Side-chain swaps in an antibody Fv against cytochrome c

The target is a cytochrome c from Bacteroidota, a member of a family of heme-bearing electron carriers. The site is mostly loop, bordered by a short helical stretch.

Target sequence: MERGAIIYKDFCNQCHRPTGKGIGRSFPPLAGSDYLMNKRTESIRGVKYGQQGEIVVNGKIYNGVMAPMGLSDQEVVDVMNYVMNSWGNEQDEIVTLEEVSSITKE

Starting Fv: VH: QVQLVQSGAEVKKPGASVKVSCKASGYTLSRYMLHWVRQAPGQGLEWMGWIFPRIRNTNYAQKVQGRVTMTADTSTSTAYMDLRSLRSDDTAVYYCARLSGDTRMDVWGQGTTVTVSS VL: DIVMTQTPLSLSVTPGQPASISCKSSQSLDDDYGYTFLYWYLQKPGQPPQLLIYEASKRFSGVPDRFSGSGSGTDFTLKISRVEAEDVGIYYCMQYFDLPITFGQGTKVEIK

Modelled complex:
Amino acid sequence: MERGAIIYKDFCNQCHRPTGKGIGRSFPPLAGSDYLMNKRTESIRGVKYGQQGEIVVNGKIYNGVMAPMGLSDQEVVDVMNYVMNSWGNEQDEIVTLEEVSSITKE
Amino acid sequence: QVQLVQSGAEVKKPGASVKVSCKASGYTLSRYMLHWVRQAPGQGLEWMGWIFPRIRNTNYAQKVQGRVTMTADTSTSTAYMDLRSLRSDDTAVYYCARLSGDTRMDVWGQGTTVTVSS
Amino acid sequence: DIVMTQTPLSLSVTPGQPASISCKSSQSLDDDYGYTFLYWYLQKPGQPPQLLIYEASKRFSGVPDRFSGSGSGTDFTLKISRVEAEDVGIYYCMQYFDLPITFGQGTKVEIK
Repeated sequence: MERGAIIYKDFCNQCHRPTGKGIGRSFPPLAGSDYLMNKRTESIRGVKYGQQGEIVVNGKIYNGVMAPMGLSDQEVVDVMNYVMNSWGNEQDEIVTLEEVSSITKE
Repeated sequence: QVQLVQSGAEVKKPGASVKVSCKASGYTLSRYMLHWVRQAPGQGLEWMGWIFPRIRNTNYAQKVQGRVTMTADTSTSTAYMDLRSLRSDDTAVYYCARLSGDTRMDVWGQGTTVTVSS
Repeated sequence: DIVMTQTPLSLSVTPGQPASISCKSSQSLDDDYGYTFLYWYLQKPGQPPQLLIYEASKRFSGVPDRFSGSGSGTDFTLKISRVEAEDVGIYYCMQYFDLPITFGQGTKVEIK
């Protein structure tokens, strides 16, 4: 949590805000995000390798580009566990280094 | 104390390029999105795009897509906006603006006048 | 693109009198969390824009309390309770709900 919070502040909060609420239709929310919680592998892949193309978050369409952030696999573990357990989000399974390491660019 | 200082005025011919600099002081450039906004003479404000220097992610307005590149050099605390294939309707004052917490563009550079004429 | 429409485009005001500027957006600027992505800027002659109001109604640091913002959804108002000479310039509303960021046409305020 503490390591993940530092990573979030440095890489994520300018687009997704410190509260995880996003910015209107420009940047999707992470707080209460059905995409984050239901598309776990795609969410991790997006942080690891970047994300582009159309996604649906809480019934709304987003079509922005999130560049690869250059995080190590452990840093991806730390930030994913932070966002998946912040702002009322509750994950059933902790994100592990093995899980992150096994995810490849499609 | 937070300040953005831009490069000086430019006079260019159609077809040339211009690169405007925006030097940050009093804060860490890489932690904040930087927006570029321009204002043609006697006209309103027009958004051109943003860069988030930490991850070098950018988004450009459709009107300038393909002609603009926004970059940042964190070691010199300086952002750049490079506009190519200049046209007379690119004549404007160009501003950089920092996005603070709660989505506010609270700090603006002094502006850089770019004049494109034959 | 979200269209921002200001009225009036020009105001001539006797010092000490109130002024009111309307801004209307082509779609709602409210998110699901109670944030309103509406901002007011003042551009004084020869200067860059300066932030006055964010979240439709919150005054930015150092902005005098004679400035107030109100509204939600698509209909917003900036009020100056007593116009002073230093308030001369062009006032812009701005939205950051969706990209591209868009501004109103501007309202020029001058002293008569």

Numbering runs sequentially along each chain. Binder residues carry a VH or VL label, and unlabelled residues belong to the target. At the start, VH covers Asp10, Phe11 and Gln14 in the helical stretch and reaches the loop around Ala67, while VL lies mainly along the loop from Arg17 to Ala31. Every structure and binding effect here, however plausible, comes from computation and has not been measured.

The first step swaps VH Leu99 to Gln and VH Gly101 to Val, and is predicted to improve binding. Both sit in CDR-H3. The leucine only grazes Gln14, whereas the glutamine hydrogen bonds to its backbone, and the valine rests against Pro18 where glycine has no steady partner. Either gain could be responsible. This design becomes the incumbent, the base for further swaps.

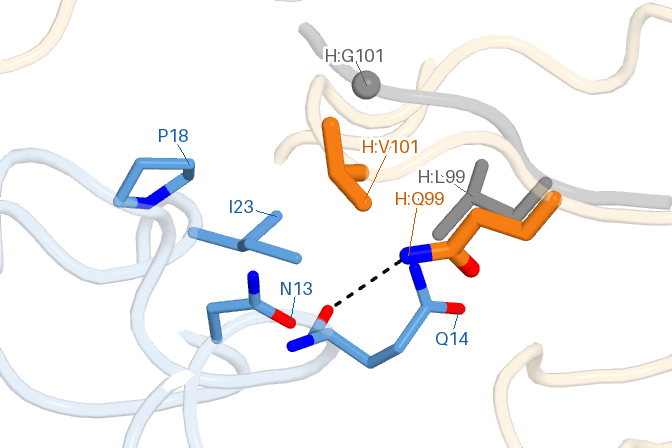
VH Leu99 to Gln and VH Gly101 to Val near Gln14 and Pro18, with old side chains gray, new ones orange and target residues blue. Dashes in these pictures mark polar contacts in a single prediction; the discussion ignores those that don't recur across predictions.

Swapping VL Phe37 to Asn and VL Tyr96 to Asn is predicted to weaken binding. The phenylalanine covers Arg17, Ile23 and Gly24, and the tyrosine also leans on Ile23. The smaller amides give up most of this, and a hydrogen bond from VL Asn37 to Arg17 apparently cannot repay the lost nonpolar contact. The incumbent stays.

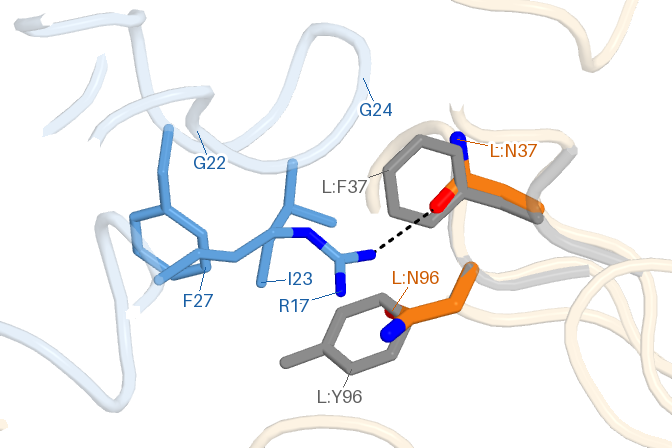
VL Phe37 to Asn and VL Tyr96 to Asn beside Arg17, Ile23 and Gly24.

VH Met33 to Ile with VL Phe37 to Glu comes out behind in the prediction. The isoleucine preserves the contacts with Gln14. The glutamate forms a salt bridge with Arg17 and still touches Ile23, but leaves Gly24. Meanwhile VH Thr103 loses Arg17 and Ile23, and VH Arg104 brings a like charge near Arg17, which may offset the new bridge.

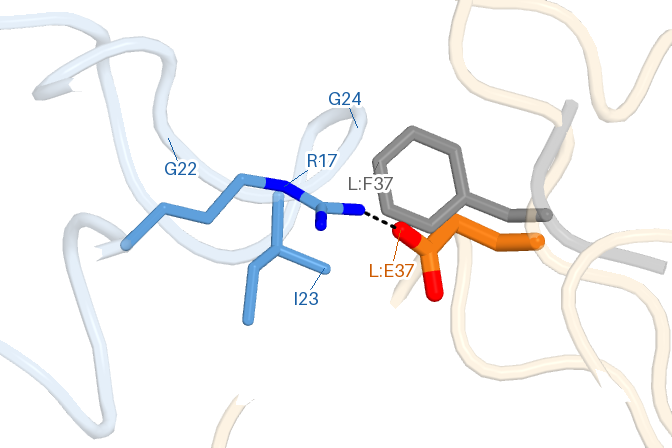
VL Phe37 to Glu with Arg17, Ile23 and Gly24.

The next step, VH Asn57 to Asp and VL Tyr33 to Phe, leaves predicted binding about the same. In CDR-H2, the aspartate stays against Ala67 but, lacking an amide donor, drops the hydrogen bond to the Val65 backbone. In CDR-L1, the phenylalanine keeps Lys21 and Pro29 and loses the bond to the Ala31 backbone. New contacts from VL Asp98 to Ser26 and VL Leu99 to Phe27 may compensate. The pair is not adopted.

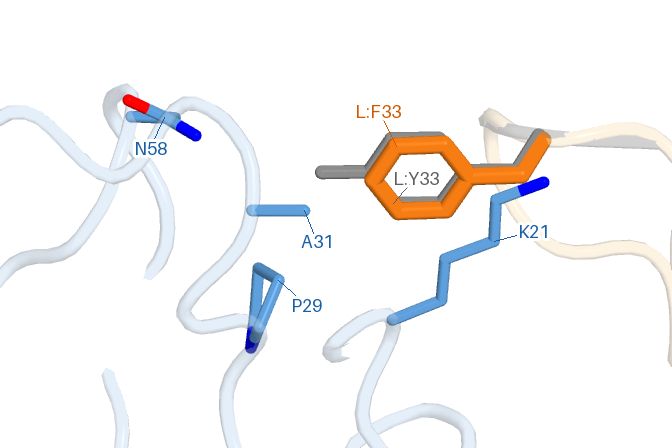
VL Tyr33 to Phe among Lys21, Pro29 and Ala31.

VH Val101 to Lys with VL Asp32 to Gly is predicted to impair binding severely. The swaps remove the valine that meets Pro18 and the acid that pairs with Lys60. The variant cannot be placed on the target with confidence, so there are no new contacts to explain the result.

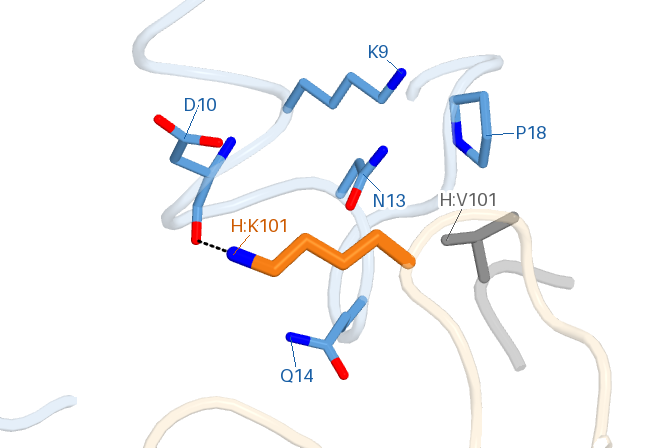
VH Val101 to Lys, shown with Asn13, Gln14 and Pro18.

With VH Val101 to Gly and VL Tyr35 to Leu, the Fv is predicted to bind more weakly. Glycine only skims Pro18 and Gln14, and leucine scarcely reaches Arg17, against which the tyrosine lies. Thinner coverage of Arg17 and Pro18 is a likely cause, though the two swaps cannot be separated.

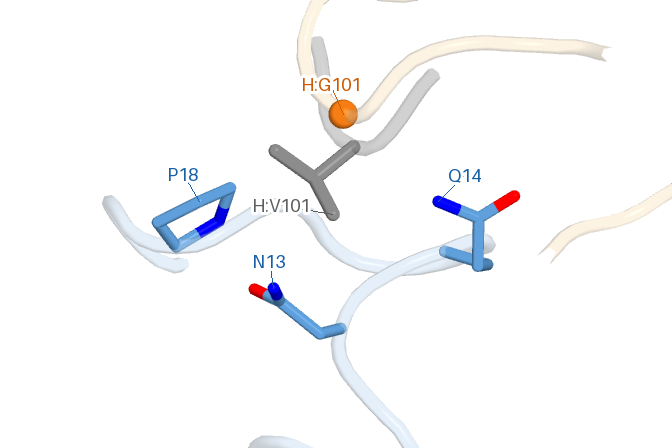
VH Val101 to Gly next to Asn13, Gln14 and Pro18.

Pairing VH Asn57 to Gln with VL Tyr33 to Phe is predicted to strengthen binding. The longer amide hydrogen bonds to the backbone of Ala67 as well as Val65. The phenylalanine behaves as before, and the same CDR-L3 contacts with Ser26 and Phe27 appear. This design differs from the earlier VH Asp57 variant only at that position, so the advantage over it belongs to glutamine, probably through those backbone bonds. Both swaps enter the incumbent.

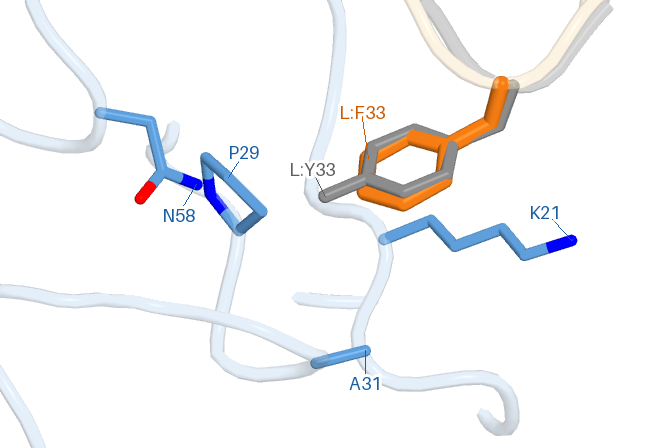
VL Tyr33 to Phe alongside Lys21, Pro29 and Ala31.

VH Gln57 to Ile and VL Tyr96 to Trp come out far behind in the prediction. Isoleucine touches Ala67, but its side chain cannot hydrogen bond to the target backbone. The tryptophan, in CDR-L3, extends from Ile23 to Ser26 and Phe27, while VL Leu99 stops nestling against those two. The lost hydrogen bonds are a plausible cause, although this step does not isolate them.

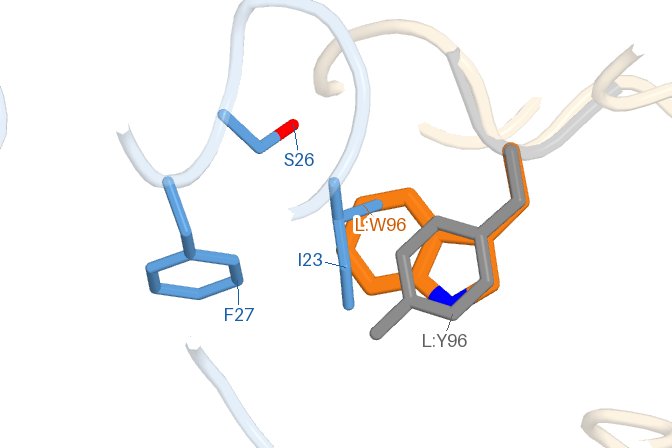
VL Tyr96 to Trp with Ile23, Ser26 and Phe27.

In CDR-H3, VH Gln99 to Glu with VH Ser100 to Asn is predicted to diminish binding greatly. Both positions lose their hydrogen bonds with Gln14; glutamate has the shape of glutamine but not its donor group. VH Tyr32 also parts from Gln14 and VH Phe52 from Phe11, suggesting a wider loosening along the helical stretch.

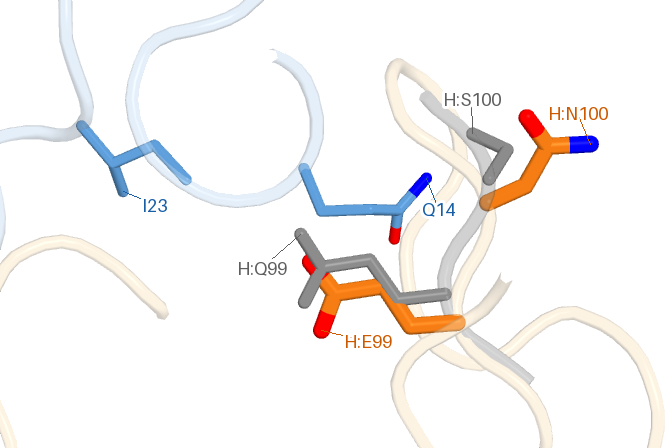
VH Gln99 to Glu and VH Ser100 to Asn near Gln14 and Ile23.

A step combining VH Met33 to Asn and VL Leu99 to Val is predicted to impair binding. Asparagine retains the contacts with Gln14. Valine keeps the main-chain hydrogen bond to Ser26 but no longer fits against Ser26 and Phe27, so the shorter side chain may leave that patch underfilled.

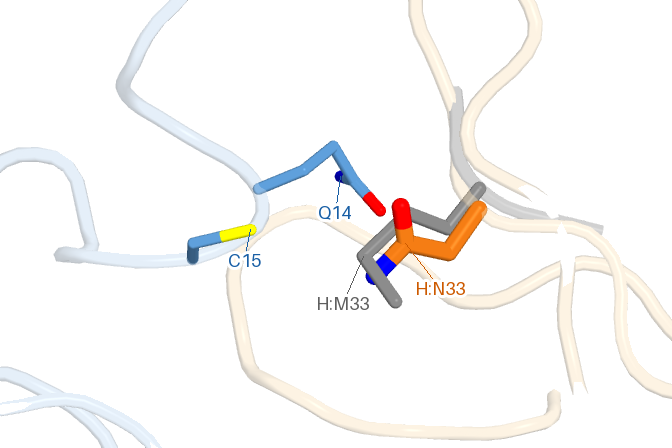
VH Met33 to Asn beside Gln14 and Cys15.

The design carrying VH Gln57 to Lys and VL Phe37 to Glu is predicted to bind much more weakly. Lysine lies along Val65 and Ala67 without bonding to their backbone. Glutamate again pairs with Arg17, but VL Asp31 loses its own salt bridge there, VH Thr103 disengages and VH Arg104 nears Arg17. One ion pair seems merely to replace another, at a cost to its surroundings.

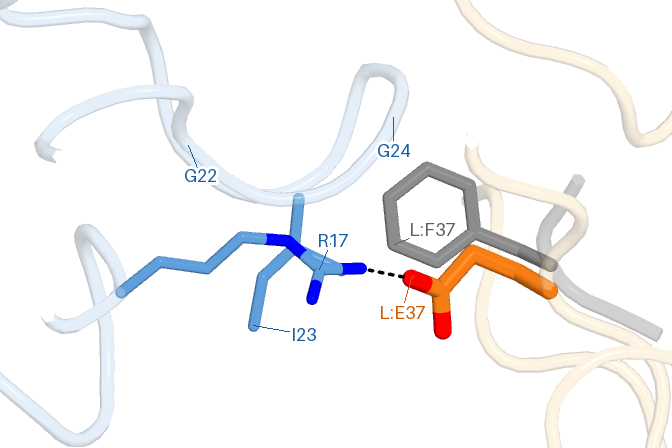
VL Phe37 to Glu near Arg17, Ile23 and Gly24.

Swapping VH Gln99 to Asn and VL Asp98 to Tyr is predicted to weaken binding sharply. The shorter amide still bonds to Gln14, but no longer to its backbone. Tyrosine stays against Arg25, yet gives up the hydrogen bond to Ser26 and removes a negative charge beside that arginine. VH Thr103 also loses Arg17 and Ile23. Gains elsewhere, including a salt bridge from VH Arg54 to Asp10, appear insufficient.

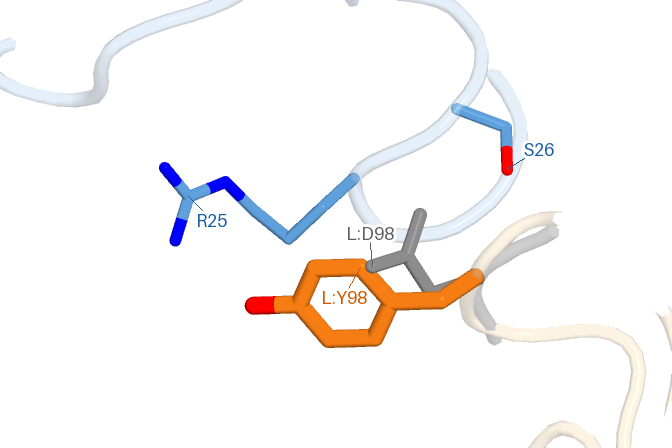
VL Asp98 to Tyr with Arg25 and Ser26.

VH Met33 to Gln with VH Phe52 to Gln falls far behind in the prediction. VH Gln33 adds a hydrogen bond to the Gln14 backbone, while VH Gln52 keeps Gln14 but loses Phe11, and VH Tyr32 leaves Gln14. The aromatic contact with Phe11 may be worth more than an added polar bond.

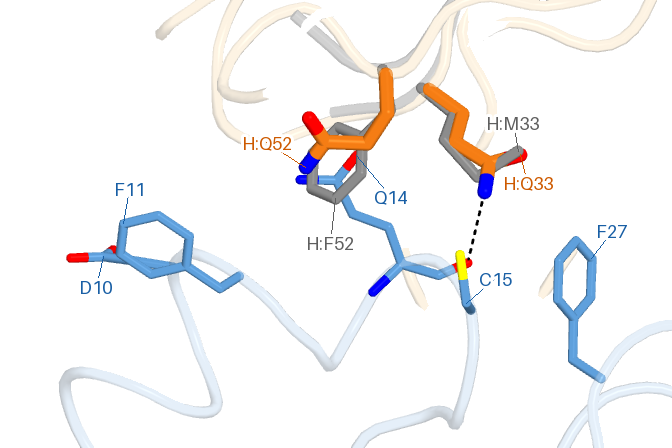
VH Met33 to Gln and VH Phe52 to Gln around Phe11, Gln14 and Phe27.

Together, VH Arg54 to Asp and VL Asp98 to Glu are predicted to diminish binding. The long arginine lies against Phe11, whereas aspartate hardly reaches it and puts an acid near Asp10. The glutamate conserves charge but loses the Ser26 hydrogen bond and most of the contact with Arg25. Side-chain length may matter at both positions.

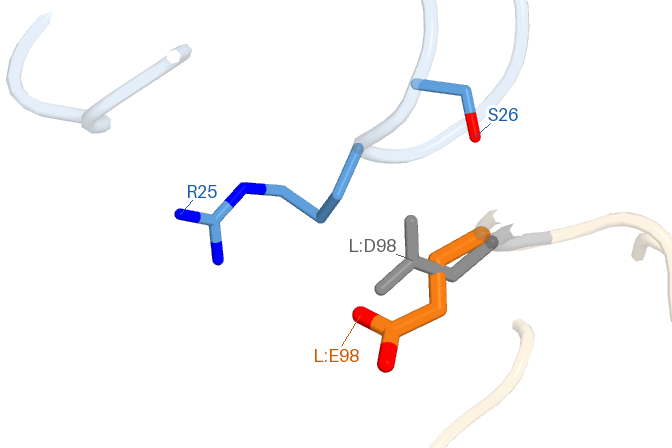
VL Asp98 to Glu beside Arg25 and Ser26.

VH Val101 to Asp with VL Tyr96 to Trp is predicted to boost binding. The aspartate holds on to Pro18 and adds hydrogen bonds to Asn13 and Gln14, whose amides are natural partners for a carboxylate. The tryptophan again spans Ile23, Ser26 and Phe27, and Phe27 now meets VH Met33 in place of VL Leu99. Tryptophan is evidently tolerated here, which points to VH Ile57 as the likelier problem in its earlier pairing. Both swaps join the incumbent.

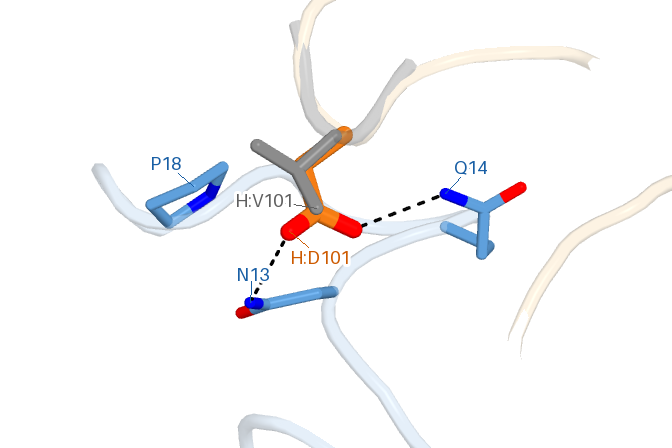
VH Val101 to Asp among Asn13, Gln14 and Pro18.

With VL Phe37 to Asn and VL Phe97 to Leu, binding is predicted to weaken greatly. Asparagine once more trades coverage of Arg17, Ile23 and Gly24 for a hydrogen bond to Arg17. Leucine keeps Gly24 and the backbone pairing with Arg25, but no longer rests against that arginine. This loop seems to prefer broad aromatic faces.

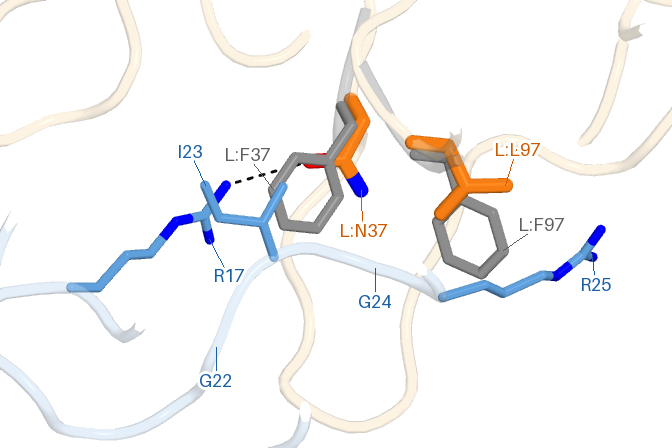
VL Phe37 to Asn and VL Phe97 to Leu along Arg17, Ile23, Gly24 and Arg25.

VL Trp96 to Tyr with VL Phe97 to Tyr comes out about level in the prediction. VL Tyr96 touches only Ile23, and VL Leu99 returns to Phe27 as VH Met33 leaves it. VL Tyr97 reproduces the phenylalanine's contacts. This hints that VH Asp101 supplies much of the gain it shares with the tryptophan, though the second swap here prevents a clean comparison. The incumbent stays.

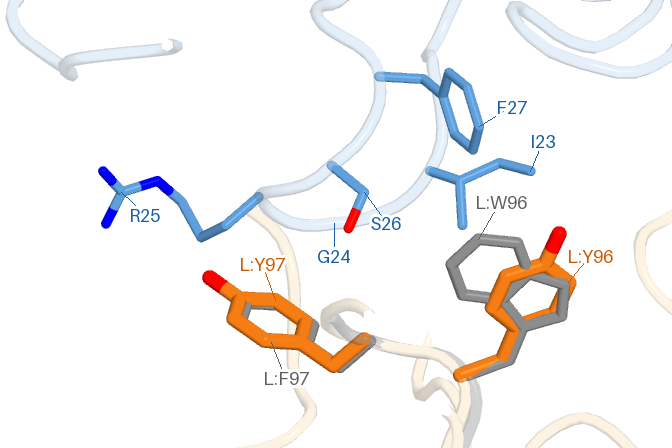
VL Trp96 to Tyr and VL Phe97 to Tyr with the target loop from Ile23 to Phe27.

Swapping VH Met33 to Phe and VL Tyr35 to Ala is predicted to make little difference to binding. The phenylalanine keeps Gln14 and Phe27 and adds Cys15, while alanine all but loses Arg17, and VL Phe37 slips off Gly24. Gain and loss may cancel, or each may be small. Neither swap is kept.

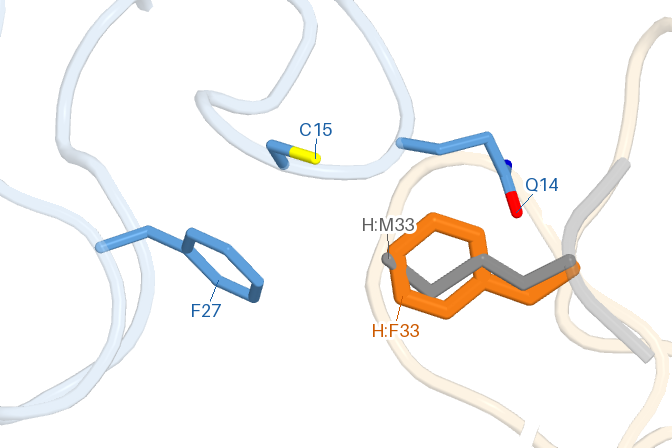
VH Met33 to Phe near Gln14, Cys15 and Phe27.

The best design overall carries VH Asn57 to Gln, VH Leu99 to Gln, VH Gly101 to Asp, VL Tyr33 to Phe and VL Tyr96 to Trp. It is predicted to bind far more tightly than the starting Fv, and its interface is modelled with confidence.

Final Fv: VH: QVQLVQSGAEVKKPGASVKVSCKASGYTLSRYMLHWVRQAPGQGLEWMGWIFPRIRQTNYAQKVQGRVTMTADTSTSTAYMDLRSLRSDDTAVYYCARQSDDTRMDVWGQGTTVTVSS VL: DIVMTQTPLSLSVTPGQPASISCKSSQSLDDDFGYTFLYWYLQKPGQPPQLLIYEASKRFSGVPDRFSGSGSGTDFTLKISRVEAEDVGIYYCMQWFDLPITFGQGTKVEIK

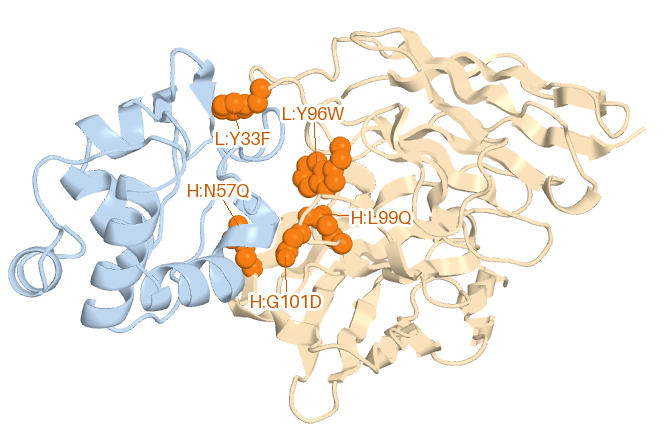
The whole final complex, with the target pale blue, the binder pale orange and side chains that differ from the start as orange spheres.

Against this target, the predictions favor polar side chains of the right length at a few VH positions: glutamine at VH 57 for the backbone of Val65 and Ala67, glutamine at VH 99 for the backbone of Gln14, and aspartate at VH 101 for Asn13 and Gln14, beside Pro18. The evidence is most direct at VH 57, since the other preferences rest on paired swaps.

They also favor aromatic cover over the nonpolar parts of the site: phenylalanine at VH 52 on Phe11, phenylalanine at VL 37 across Arg17, Ile23 and Gly24, tryptophan or tyrosine at VL 96 on Ile23, and phenylalanine or tyrosine at VL 97 on Gly24 and Arg25. The favored designs retain VL Asp98 and VL Leu99 at Ser26, VH Arg54 on Phe11, and the salt bridges from VH Arg31 to Asp10, VL Asp31 to Arg17 and VL Asp32 to Lys60. There appears to be more latitude at VL 33, which can do without its hydroxyl, and at VL 35, at least when VH 33 is phenylalanine.

The predictions disfavor designs that exchange an interface ring for a polar side chain, even when a new hydrogen bond or salt bridge results, as well as those that replace the backbone-binding glutamines with an acid, a lysine, an aliphatic residue or a shorter amide. A new contact seems to pay best when the contacts around it survive.